# Mutating a minibinder against a Nocardia DUF6294 domain-containing protein

Target, the Nocardia DUF6294 domain-containing protein (possibly one domain of it): MAVSLLRILSRSAAAAALLASAVAGAGAVAHADVPDKVFTWNHDIHSGDCTMFAGATWHVRYDGVAWFDGVVTSGDDNDAWLMHAQLIGANGKYLGNLIAQQPGVDDIGRFVKNLPDSSRREPWHADATYFLGDRGASGVSVVFEQLEGINLQSHC

Starting minibinder: SSILNRPLTEEELEELKEMAREFFEERGLRAKVKVLDGNRQFAFTFSRRLTPEETERFREAFPLFLPRLEEWYEEKQRQ

Backbone model:
Amino acid sequence: MAVSLLRILSRSAAAAALLASAVAGAGAVAHADVPDKVFTWNHDIHSGDCTMFAGATWHVRYDGVAWFDGVVTSGDDNDAWLMHAQLIGANGKYLGNLIAQQPGVDDIGRFVKNLPDSSRREPWHADATYFLGDRGASGVSVVFEQLEGINLQSHC
Amino acid sequence: SSILNRPLTEEELEELKEMAREFFEERGLRAKVKVLDGNRQFAFTFSRRLTPEETERFREAFPLFLPRLEEWYEEKQRQ
Repeated sequence: MAVSLLRILSRSAAAAALLASAVAGAGAVAHADVPDKVFTWNHDIHSGDCTMFAGATWHVRYDGVAWFDGVVTSGDDNDAWLMHAQLIGANGKYLGNLIAQQPGVDDIGRFVKNLPDSSRREPWHADATYFLGDRGASGVSVVFEQLEGINLQSHC
Repeated sequence: SSILNRPLTEEELEELKEMAREFFEERGLRAKVKVLDGNRQFAFTFSRRLTPEETERFREAFPLFLPRLEEWYEEKQRQ
């Protein structure tokens, strides 16, 4: 999404949000300044004849919001990428799964991208959440505090 | 891809992290960098929460970093 912060801010809703942020900055800055954690893969990921191209990225915010961006293709028409993403702490500690924002799916941790045309590279954006767990020492989720990597389990 | 298809030495790993950190810092994106999963995954912890504009800037910049990573790795293979 090519979003210009200045263009958003020149609209009435964006201007109101900026004023609220400026007014609240001193007392609320610690939470607004919690760093994002962003995980990227620097290689193509293969599953059979399917490819998830280098640059696939999971973006994780402290407040339970996350999202995926990547580019995928299949070797055959009418195929699908399936993905689970595990939040991993130090020494491989399992912290929980990213949860897909797809209604009516029994496996809420499964992200699906349908690929009807094997001749195309398809952009894949997926919104997600995760369970925050207890408050950690820094005042944010212990899951986010301990998060060091993502175990990407994918196949096509 | 053949990028990073062998274990890196400690020195090579530190060079890689610093190269990544510098590349994004030049673009206004200060982060601590870790390398995981047999050098296949980068983990960026930015110094602050990213604005939507900074998020987009990171997304646009990462594909530009990949050729630099490949060039660096090819040079290391010659040494």

All structures and mutational effects described here were predicted by computation, not measured.

## Step 1

The binder mutations p.Arg40Gln + p.Arg49Asp were predicted to be severely damaging. In the starting design, Arg40 on the second strand had paired its backbone with target Asn42 and rested against target His43. Arg49, in the following loop, had bonded to the backbone of target Val34 but lay near the like-charged target Arg61. Although aspartate could have eased that repulsion, the variant had no reliable binding position. The starting design remained the incumbent, the best so far.

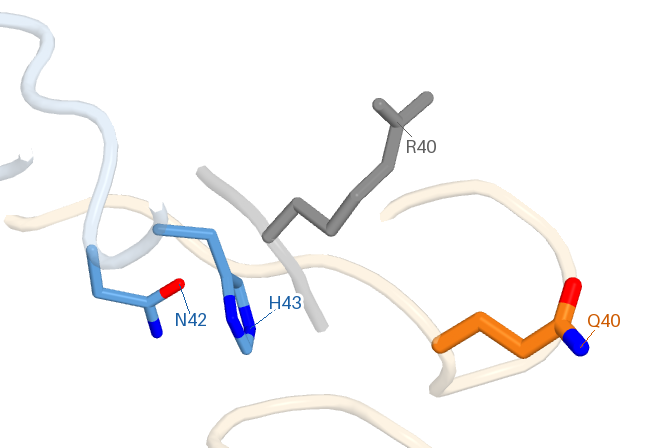
Binder p.Arg40Gln near target Asn42 and His43, overlaid on the earlier pose, with the old side chain gray, the new one orange and target residues blue. Throughout, dashed lines are the polar contacts of just the one model drawn; the text goes by what most predictions agree on, which may be fewer bonds.

## Step 2

With p.Leu36Ser + p.Arg49Gln, predicted affinity was far lower. Leu36, on the binder's first strand, had only grazed target Glu148 and Gly149. Serine removed its hydrophobic bulk, while glutamine neutralized position 49. The complex could not be modelled with confidence, leaving the cause unresolved and the incumbent in place.

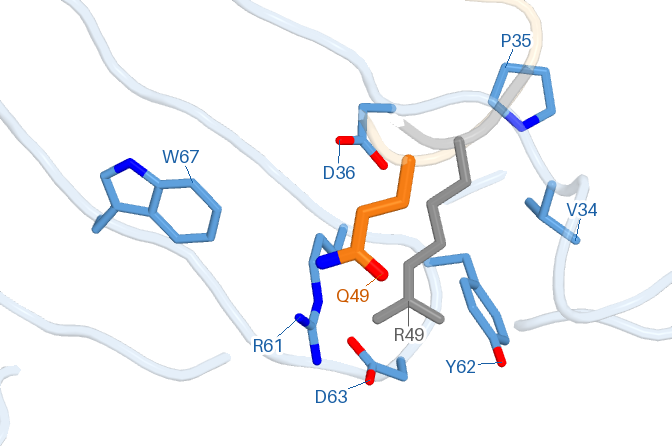
Binder p.Arg49Gln, overlaid on the earlier pose, near target Val34, Asp36 and Arg61.

## Step 3

The pair p.Arg40Leu + p.Phe46Gln brought a large predicted loss and was discarded. Phe46, on the binder's second strand, had made backbone hydrogen bonds with target Asp36 and leaned on target Val38. Polar glutamine may have been a poor cover for that valine, but the pose was uncertain and Leu40 could also have contributed.

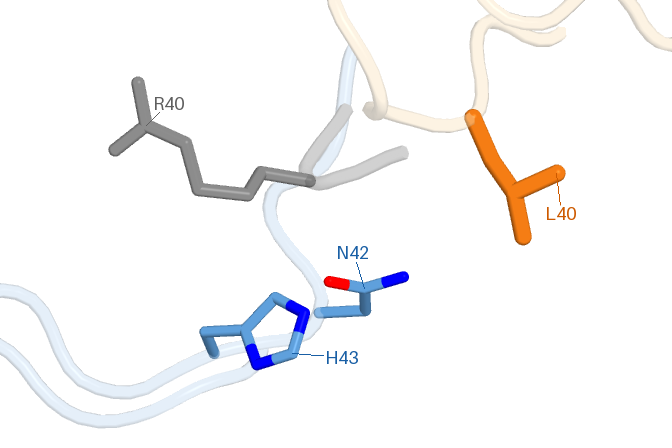
Binder p.Arg40Leu, overlaid on the earlier pose, beside target Asn42 and His43.

## Step 4

The variant p.Arg40Lys + p.Leu50Ala came out far behind in the prediction, with no dependable pose, and was dropped. Lysine conserved the charge at 40. Alanine shortened a binder loop residue that had touched target His59 and bonded through its backbone to target Asp36. Losing the leucine's packing was a plausible but unproven cause.

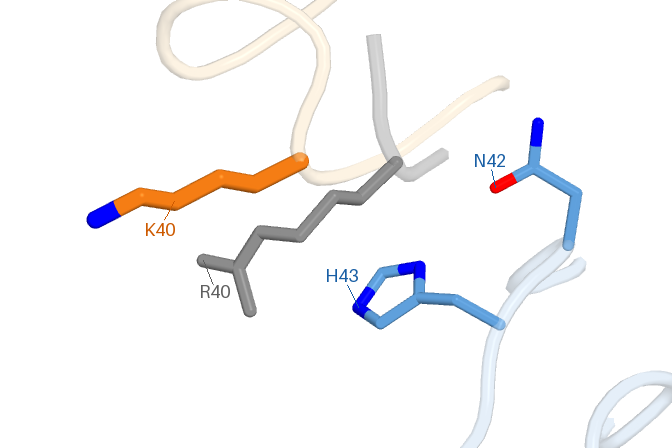
Binder p.Arg40Lys beside target Asn42 and His43.

## Step 5

Together, p.Arg40Phe + p.Phe62Met were predicted to be advantageous. Phe40 kept the backbone pairing with target Asn42 and presented a flat, uncharged ring to target His43. Met62, in the binder's second helix, covered target Thr40 and Gly55 as phenylalanine had, and binder Phe44 gained side-chain contact with target Val38 and Thr40. The flexible methionine may have let its neighbours settle, although neither mutation was tested alone. This design became the incumbent.

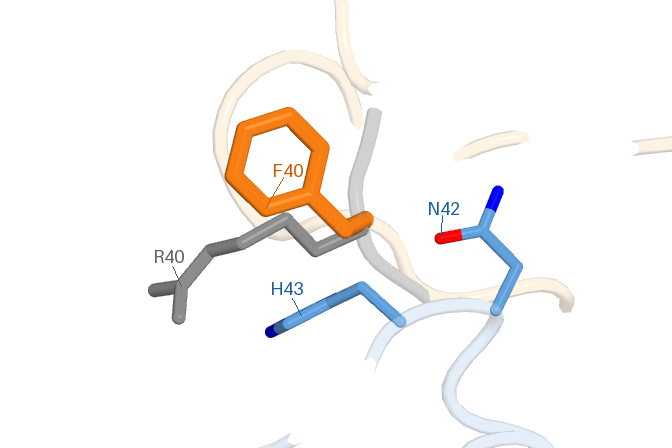
Binder p.Arg40Phe beside target Asn42 and His43.

## Step 6

Combining p.Phe40Tyr + p.Ala43Arg + p.Thr55Ser + p.Arg59Gln was predicted to be strongly deleterious. Tyr40 preserved the old contacts, and Arg43, on the same strand, added a salt bridge to target Glu148. In the binder's second helix, Gln59 touched target Asp69, but Ser55 lacked the methyl group of threonine and largely withdrew from target Trp67. Binder Phe44 also lost its packing against target Val38. Weaker nonpolar contact may have outweighed the new ion pair, and the incumbent stayed.

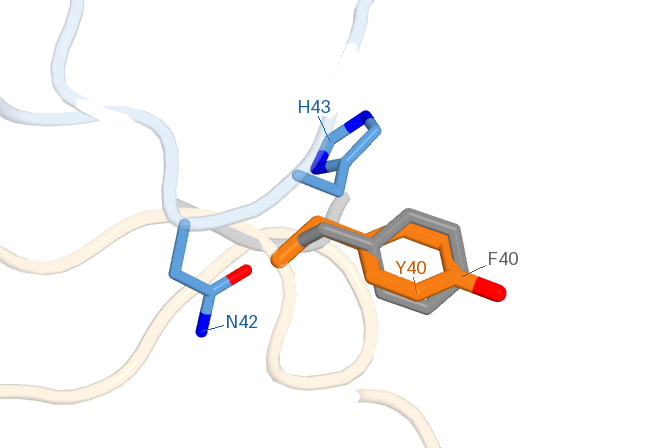
Binder p.Phe40Tyr beside target Asn42 and His43.

## Step 7

For p.Lys34Tyr + p.Arg49Glu + p.Leu69Phe + p.Tyr73Asn, predicted affinity fell steeply. Binder Lys34 had lain loosely by target Glu148, while Leu69 and Tyr73 in the second helix had met target Asn42 through packing and a hydrogen bond, respectively. Glu49 offered a charge complementary to target Arg61, but without a trustworthy pose its effect could not be separated from the others. None was retained.

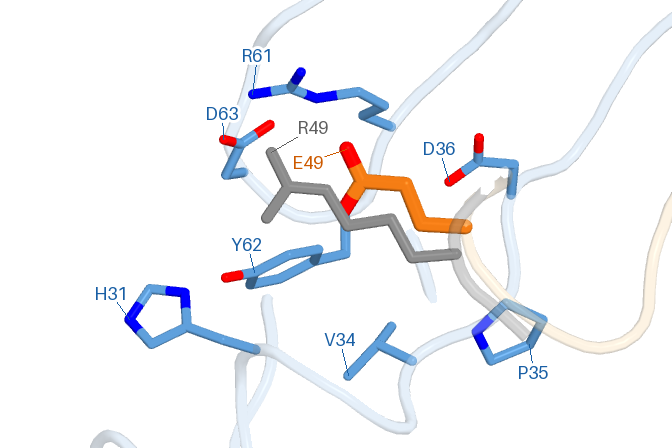
Binder p.Arg49Glu, overlaid on the earlier pose, near target Val34, Asp36 and Arg61.

## Step 8

A large predicted loss followed p.Leu50Asn + p.Leu66Tyr, so the incumbent stood. Binder Leu50 had rested on target Asp36 and His59, and Leu66, in the second helix, on target Ala54 and Gly55. A polar amide at the first site or a bulky ring at the second may have spoiled the fit, though the model gave no clear placement to confirm either.

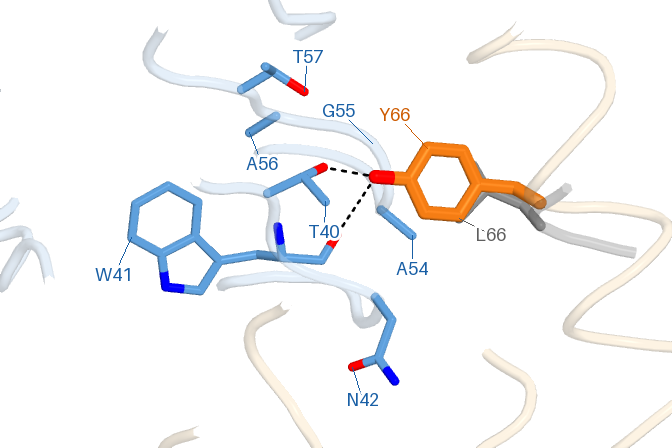
Binder p.Leu66Tyr near target Asn42, Ala54 and Gly55.

## Step 9

The loop mutations p.Ser2Asn + p.Asn39Gly were predicted to be beneficial and gave the next incumbent. Binder position 2 made no lasting target contact before or after, and position 39 remained marginal. Next door, Phe40 gained a backbone hydrogen bond to target His43, while binder Gln41 lost its contacts with target Phe39 and Ile150. Glycine may have eased the turn into the second strand, but the contacts did not clearly explain the gain.

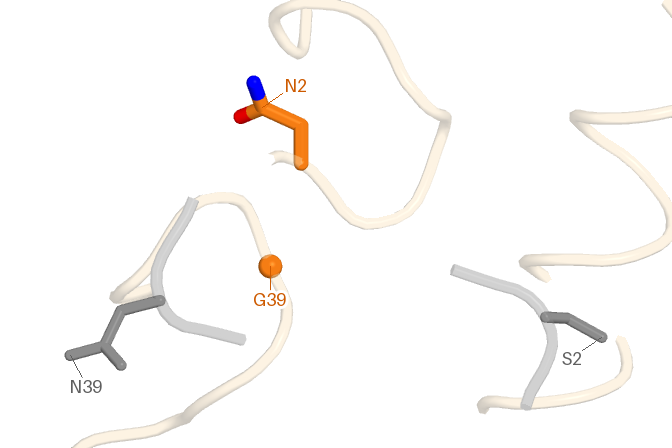
Binder p.Asn39Gly and p.Ser2Asn, with the old binder overlaid on the new pose and no target residue near enough to draw.

## Step 10

The set p.Leu36Tyr + p.Phe44Glu + p.Phe46Tyr + p.Arg49Met was predicted to be highly damaging and was rejected. Binder Phe44 had covered target Val38 and Thr40, and Phe46 target Asp36 and Val38. Glutamate put a charge into this largely nonpolar patch, a likely penalty. With no credible pose, the roles of the tyrosines and Met49 remained unknown.

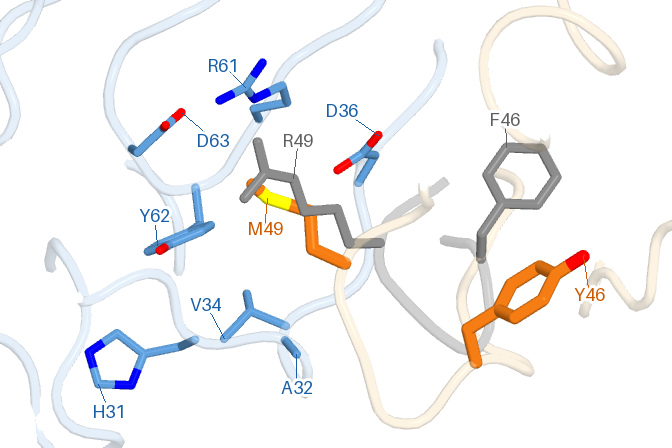
Binder p.Arg49Met and p.Phe46Tyr near target Val34, Asp36 and Arg61.

## Step 11

In the prediction, p.Phe40Gln + p.Gln41Gly + p.Ala43Ile + p.Met62Trp were neutral. Gln40 kept the strand pairing and hydrogen-bonded to target His43. Ile43 extended from target Phe39 to Glu148, and Trp62 reached target Thr57 and bonded to the backbone of target Gly55. Against this, Gly41 gave up target Trp41, and binder Phe44, Leu50 and Phe58 each lost an interaction. Gains and losses apparently cancelled, and the incumbent was kept.

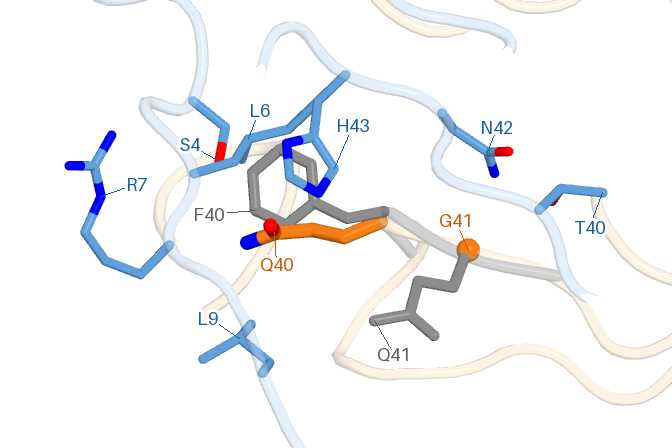
Binder p.Phe40Gln and p.Gln41Gly near target Thr40, Asn42 and His43, with the old binder overlaid on the new pose.

## Step 12

Predicted affinity was much lower with p.Phe44Trp + p.Phe46Trp + p.Arg49His + p.Leu66Tyr. Trp44 added a hydrogen bond to target Thr40, and Tyr66 shifted from target Ala54 to Gly55. However, Trp46 no longer paired with the backbone of target Asp36, His49 lost the bond to target Val34, and binder Leu50 lost its bond to target Asp36. The larger rings may have pried this end of the strand away. The variant was set aside.

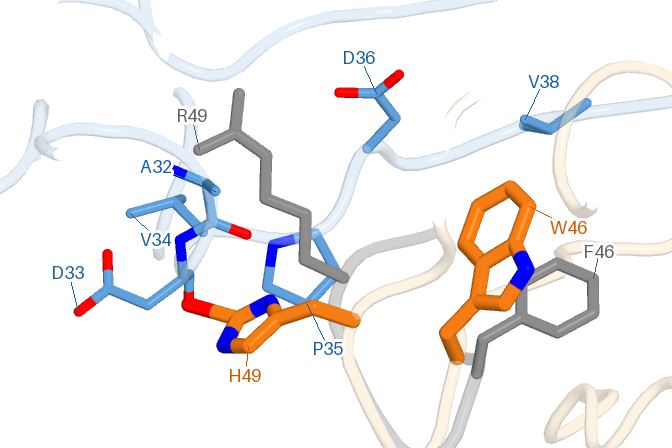
Binder p.Arg49His and p.Phe46Trp near target Val34, Asp36 and Val38, with the old binder overlaid on the new pose.

## Step 13

The mutations p.Thr45Tyr + p.Thr55Gly + p.Arg59Val + p.Leu66Trp finished well behind the incumbent in the prediction and were not kept. The binder shifted: Tyr45 met target Lys37 instead of Pro35, and Trp66 spread onto target Trp41 and Gly55. Gly55 in the binder lost target Trp67, and Val59 could not sustain the salt bridge to target Asp69. The helix thus seemed to have traded useful anchors for bulk.

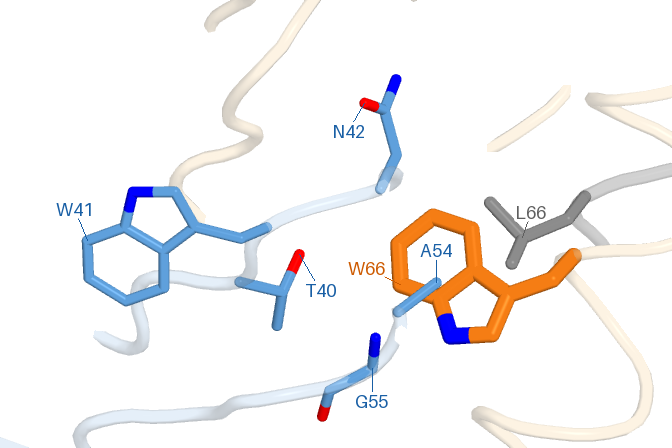
Binder p.Leu66Trp near target Trp41, Asn42, Ala54 and Gly55.

## Step 14

The strand mutations p.Gln41Ala + p.Ala43Leu were predicted to be tolerated, with no clear change. Ala41 still touched target Trp41, suggesting that a methyl group sufficed. Leu43 reached beyond target Phe39 to Lys37 and Glu148, and binder Leu36 also met that phenylalanine. Binder Phe44 and Met62, however, lost packing against target Val38 and Gly55, respectively. The incumbent was unchanged.

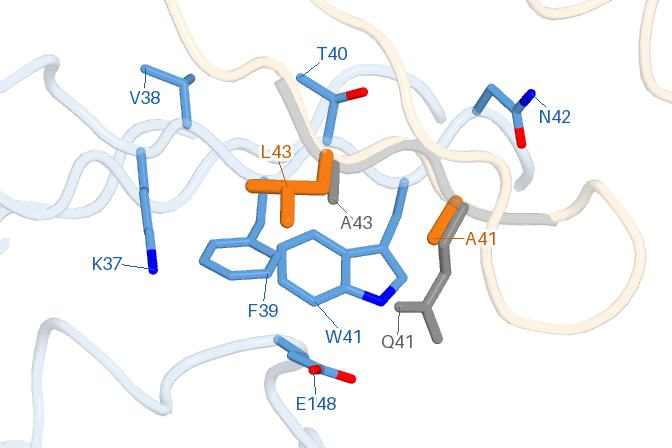
Binder p.Ala43Leu and p.Gln41Ala near target Lys37, Phe39, Trp41 and Glu148.

## Step 15

Introducing p.Gly39Glu + p.Phe46Ile produced a severe predicted loss, and neither was adopted. Glutamate restricted the binder's turn near target Asn42, while branched isoleucine replaced the flat ring over target Asp36 and Val38. No convincing pose emerged, so the blame could not be divided.

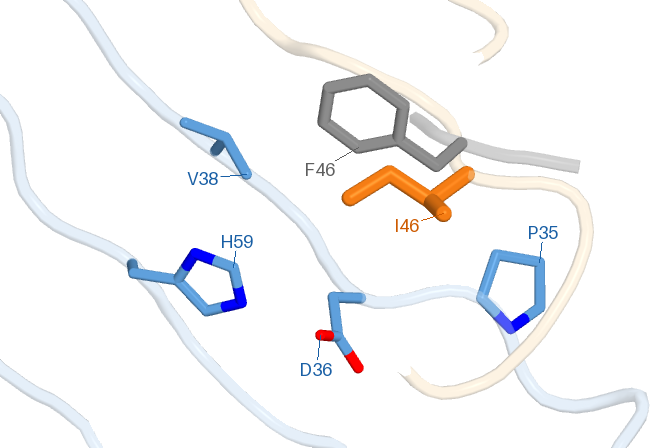
Binder p.Phe46Ile near target Asp36, Val38 and His59.

## Step 16

The combination p.Gln41Ala + p.Thr55Val + p.Met62Phe + p.Tyr73Phe was predicted to be deleterious. Ala41 and Val55 maintained contact with target Trp41 and Trp67, respectively. Phe73 lost a faint contact with target Asn42, while Phe62 reached that residue. Binder Phe44 lost the packing on target Val38 that had appeared alongside Met62, hinting that methionine suited this site better than a rigid phenyl ring. The incumbent remained.

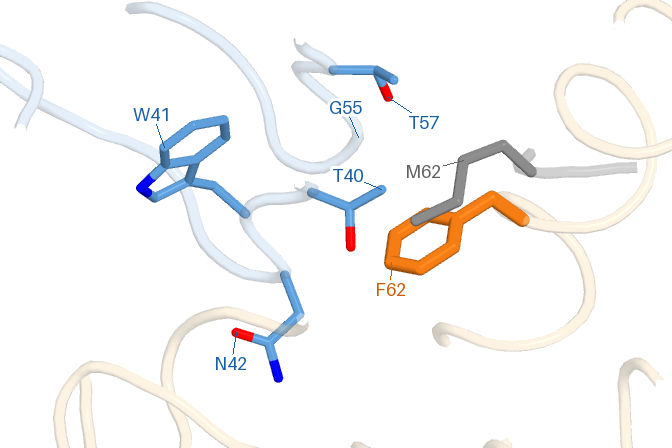
Binder p.Met62Phe near target Thr40, Asn42 and Gly55.

## Step 17

With p.Lys34Asn + p.Gly39Thr + p.Phe40Gln + p.Arg59Lys, predicted affinity was lower. Lys59 preserved the salt bridge to target Asp69, and Thr39 made a backbone hydrogen bond to target Asn42. But Asn34 forfeited the salt bridge to target Glu148, Gln40 lacked the backbone bond to target His43, and binder Thr55 left target Trp67. These losses probably prevailed, and the variant was dropped.

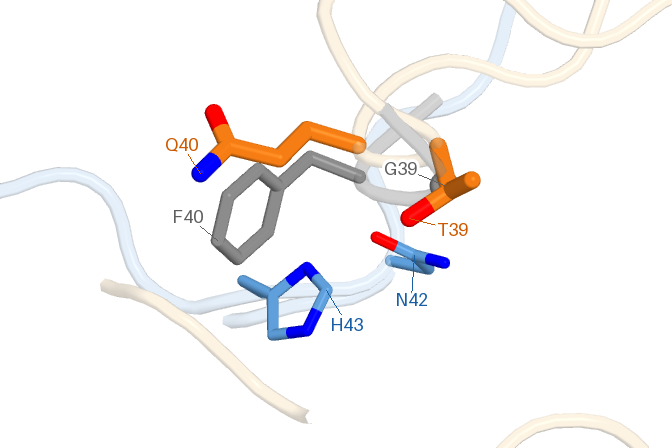
Binder p.Phe40Gln and p.Gly39Thr beside target Asn42 and His43.

## Step 18

The set p.Gln41Ala + p.Ala43Leu + p.Arg49Glu + p.Thr55Val came out ahead in the prediction and became the incumbent. Ala41 and Leu43 repeated their contacts from step 14, where they had been neutral, pointing to the other two mutations. Glu49 gave up the backbone bond to target Val34 but touched target Asp33 and replaced repulsion from target Arg61 with a salt bridge. Val55 offered target Trp67 a wholly nonpolar side chain. Charge reversal was an appealing explanation, although both mutations had earlier appeared in losing combinations and neither was isolated.

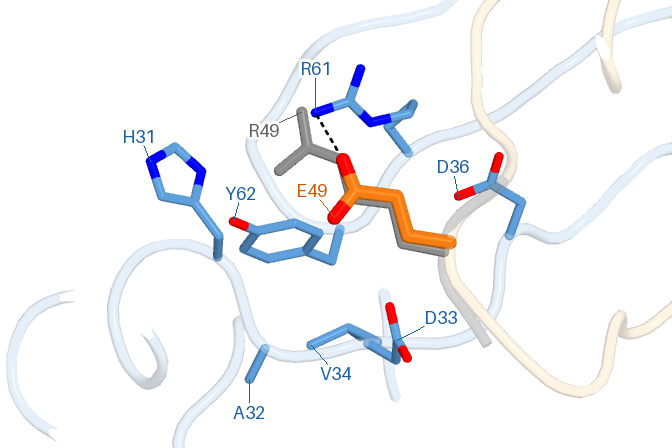
Binder p.Arg49Glu near target Asp33, Val34 and Arg61.

## The resulting design and what the target wants

The best design came from step 18 and carried p.Ser2Asn + p.Asn39Gly + p.Arg40Phe + p.Gln41Ala + p.Ala43Leu + p.Arg49Glu + p.Thr55Val + p.Phe62Met. Its interface was confidently modelled, and its predicted affinity was far higher than at the start.

Final sequence: SNILNRPLTEEELEELKEMAREFFEERGLRAKVKVLDGGFAFLFTFSRELTPEEVERFREAMPLFLPRLEEWYEEKQRQ

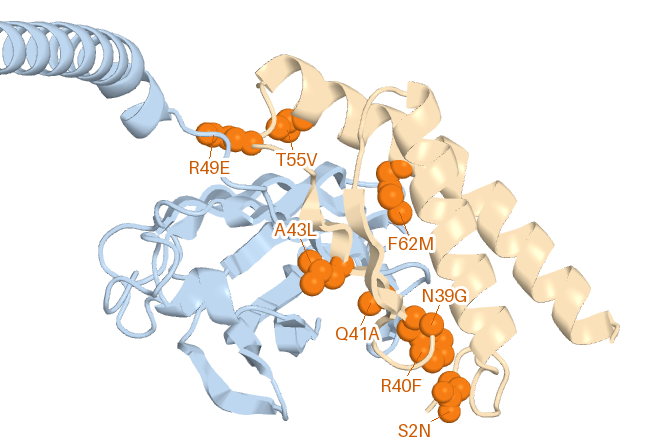
The final complex, with the target pale blue, the binder pale orange and side chains that differ from the start as orange spheres.

The predictions favored a binder strand paired along the target's edge, with the backbones of binder residues 40, 42, 44 and 46 bonded to target Asn42, Thr40, Val38 and Asp36. Phenylalanine suited all four positions, although glutamine at 40 was tolerated in one combination. Between them, alanine sufficed at 41 against target Trp41, and leucine fitted at 43 against target Phe39. Glycine in the preceding turn accompanied a gain.

From the binder's helix, the predictions favored moderately sized hydrophobic groups: Val55 against target Trp67, Phe58 and Met62 around target Thr40, Leu66 on target Ala54 and Leu69 on target Asn42. Complementary charges completed the interface, with binder Lys34 facing target Glu148, Glu49 facing target Arg61 and Arg59 facing target Asp69.

The changes to avoid were replacing binder Phe44 or Phe46, putting small or polar residues at 50, shrinking 55 and placing large aromatics at 66. Each appeared only in variants with large predicted losses, though always alongside other mutations.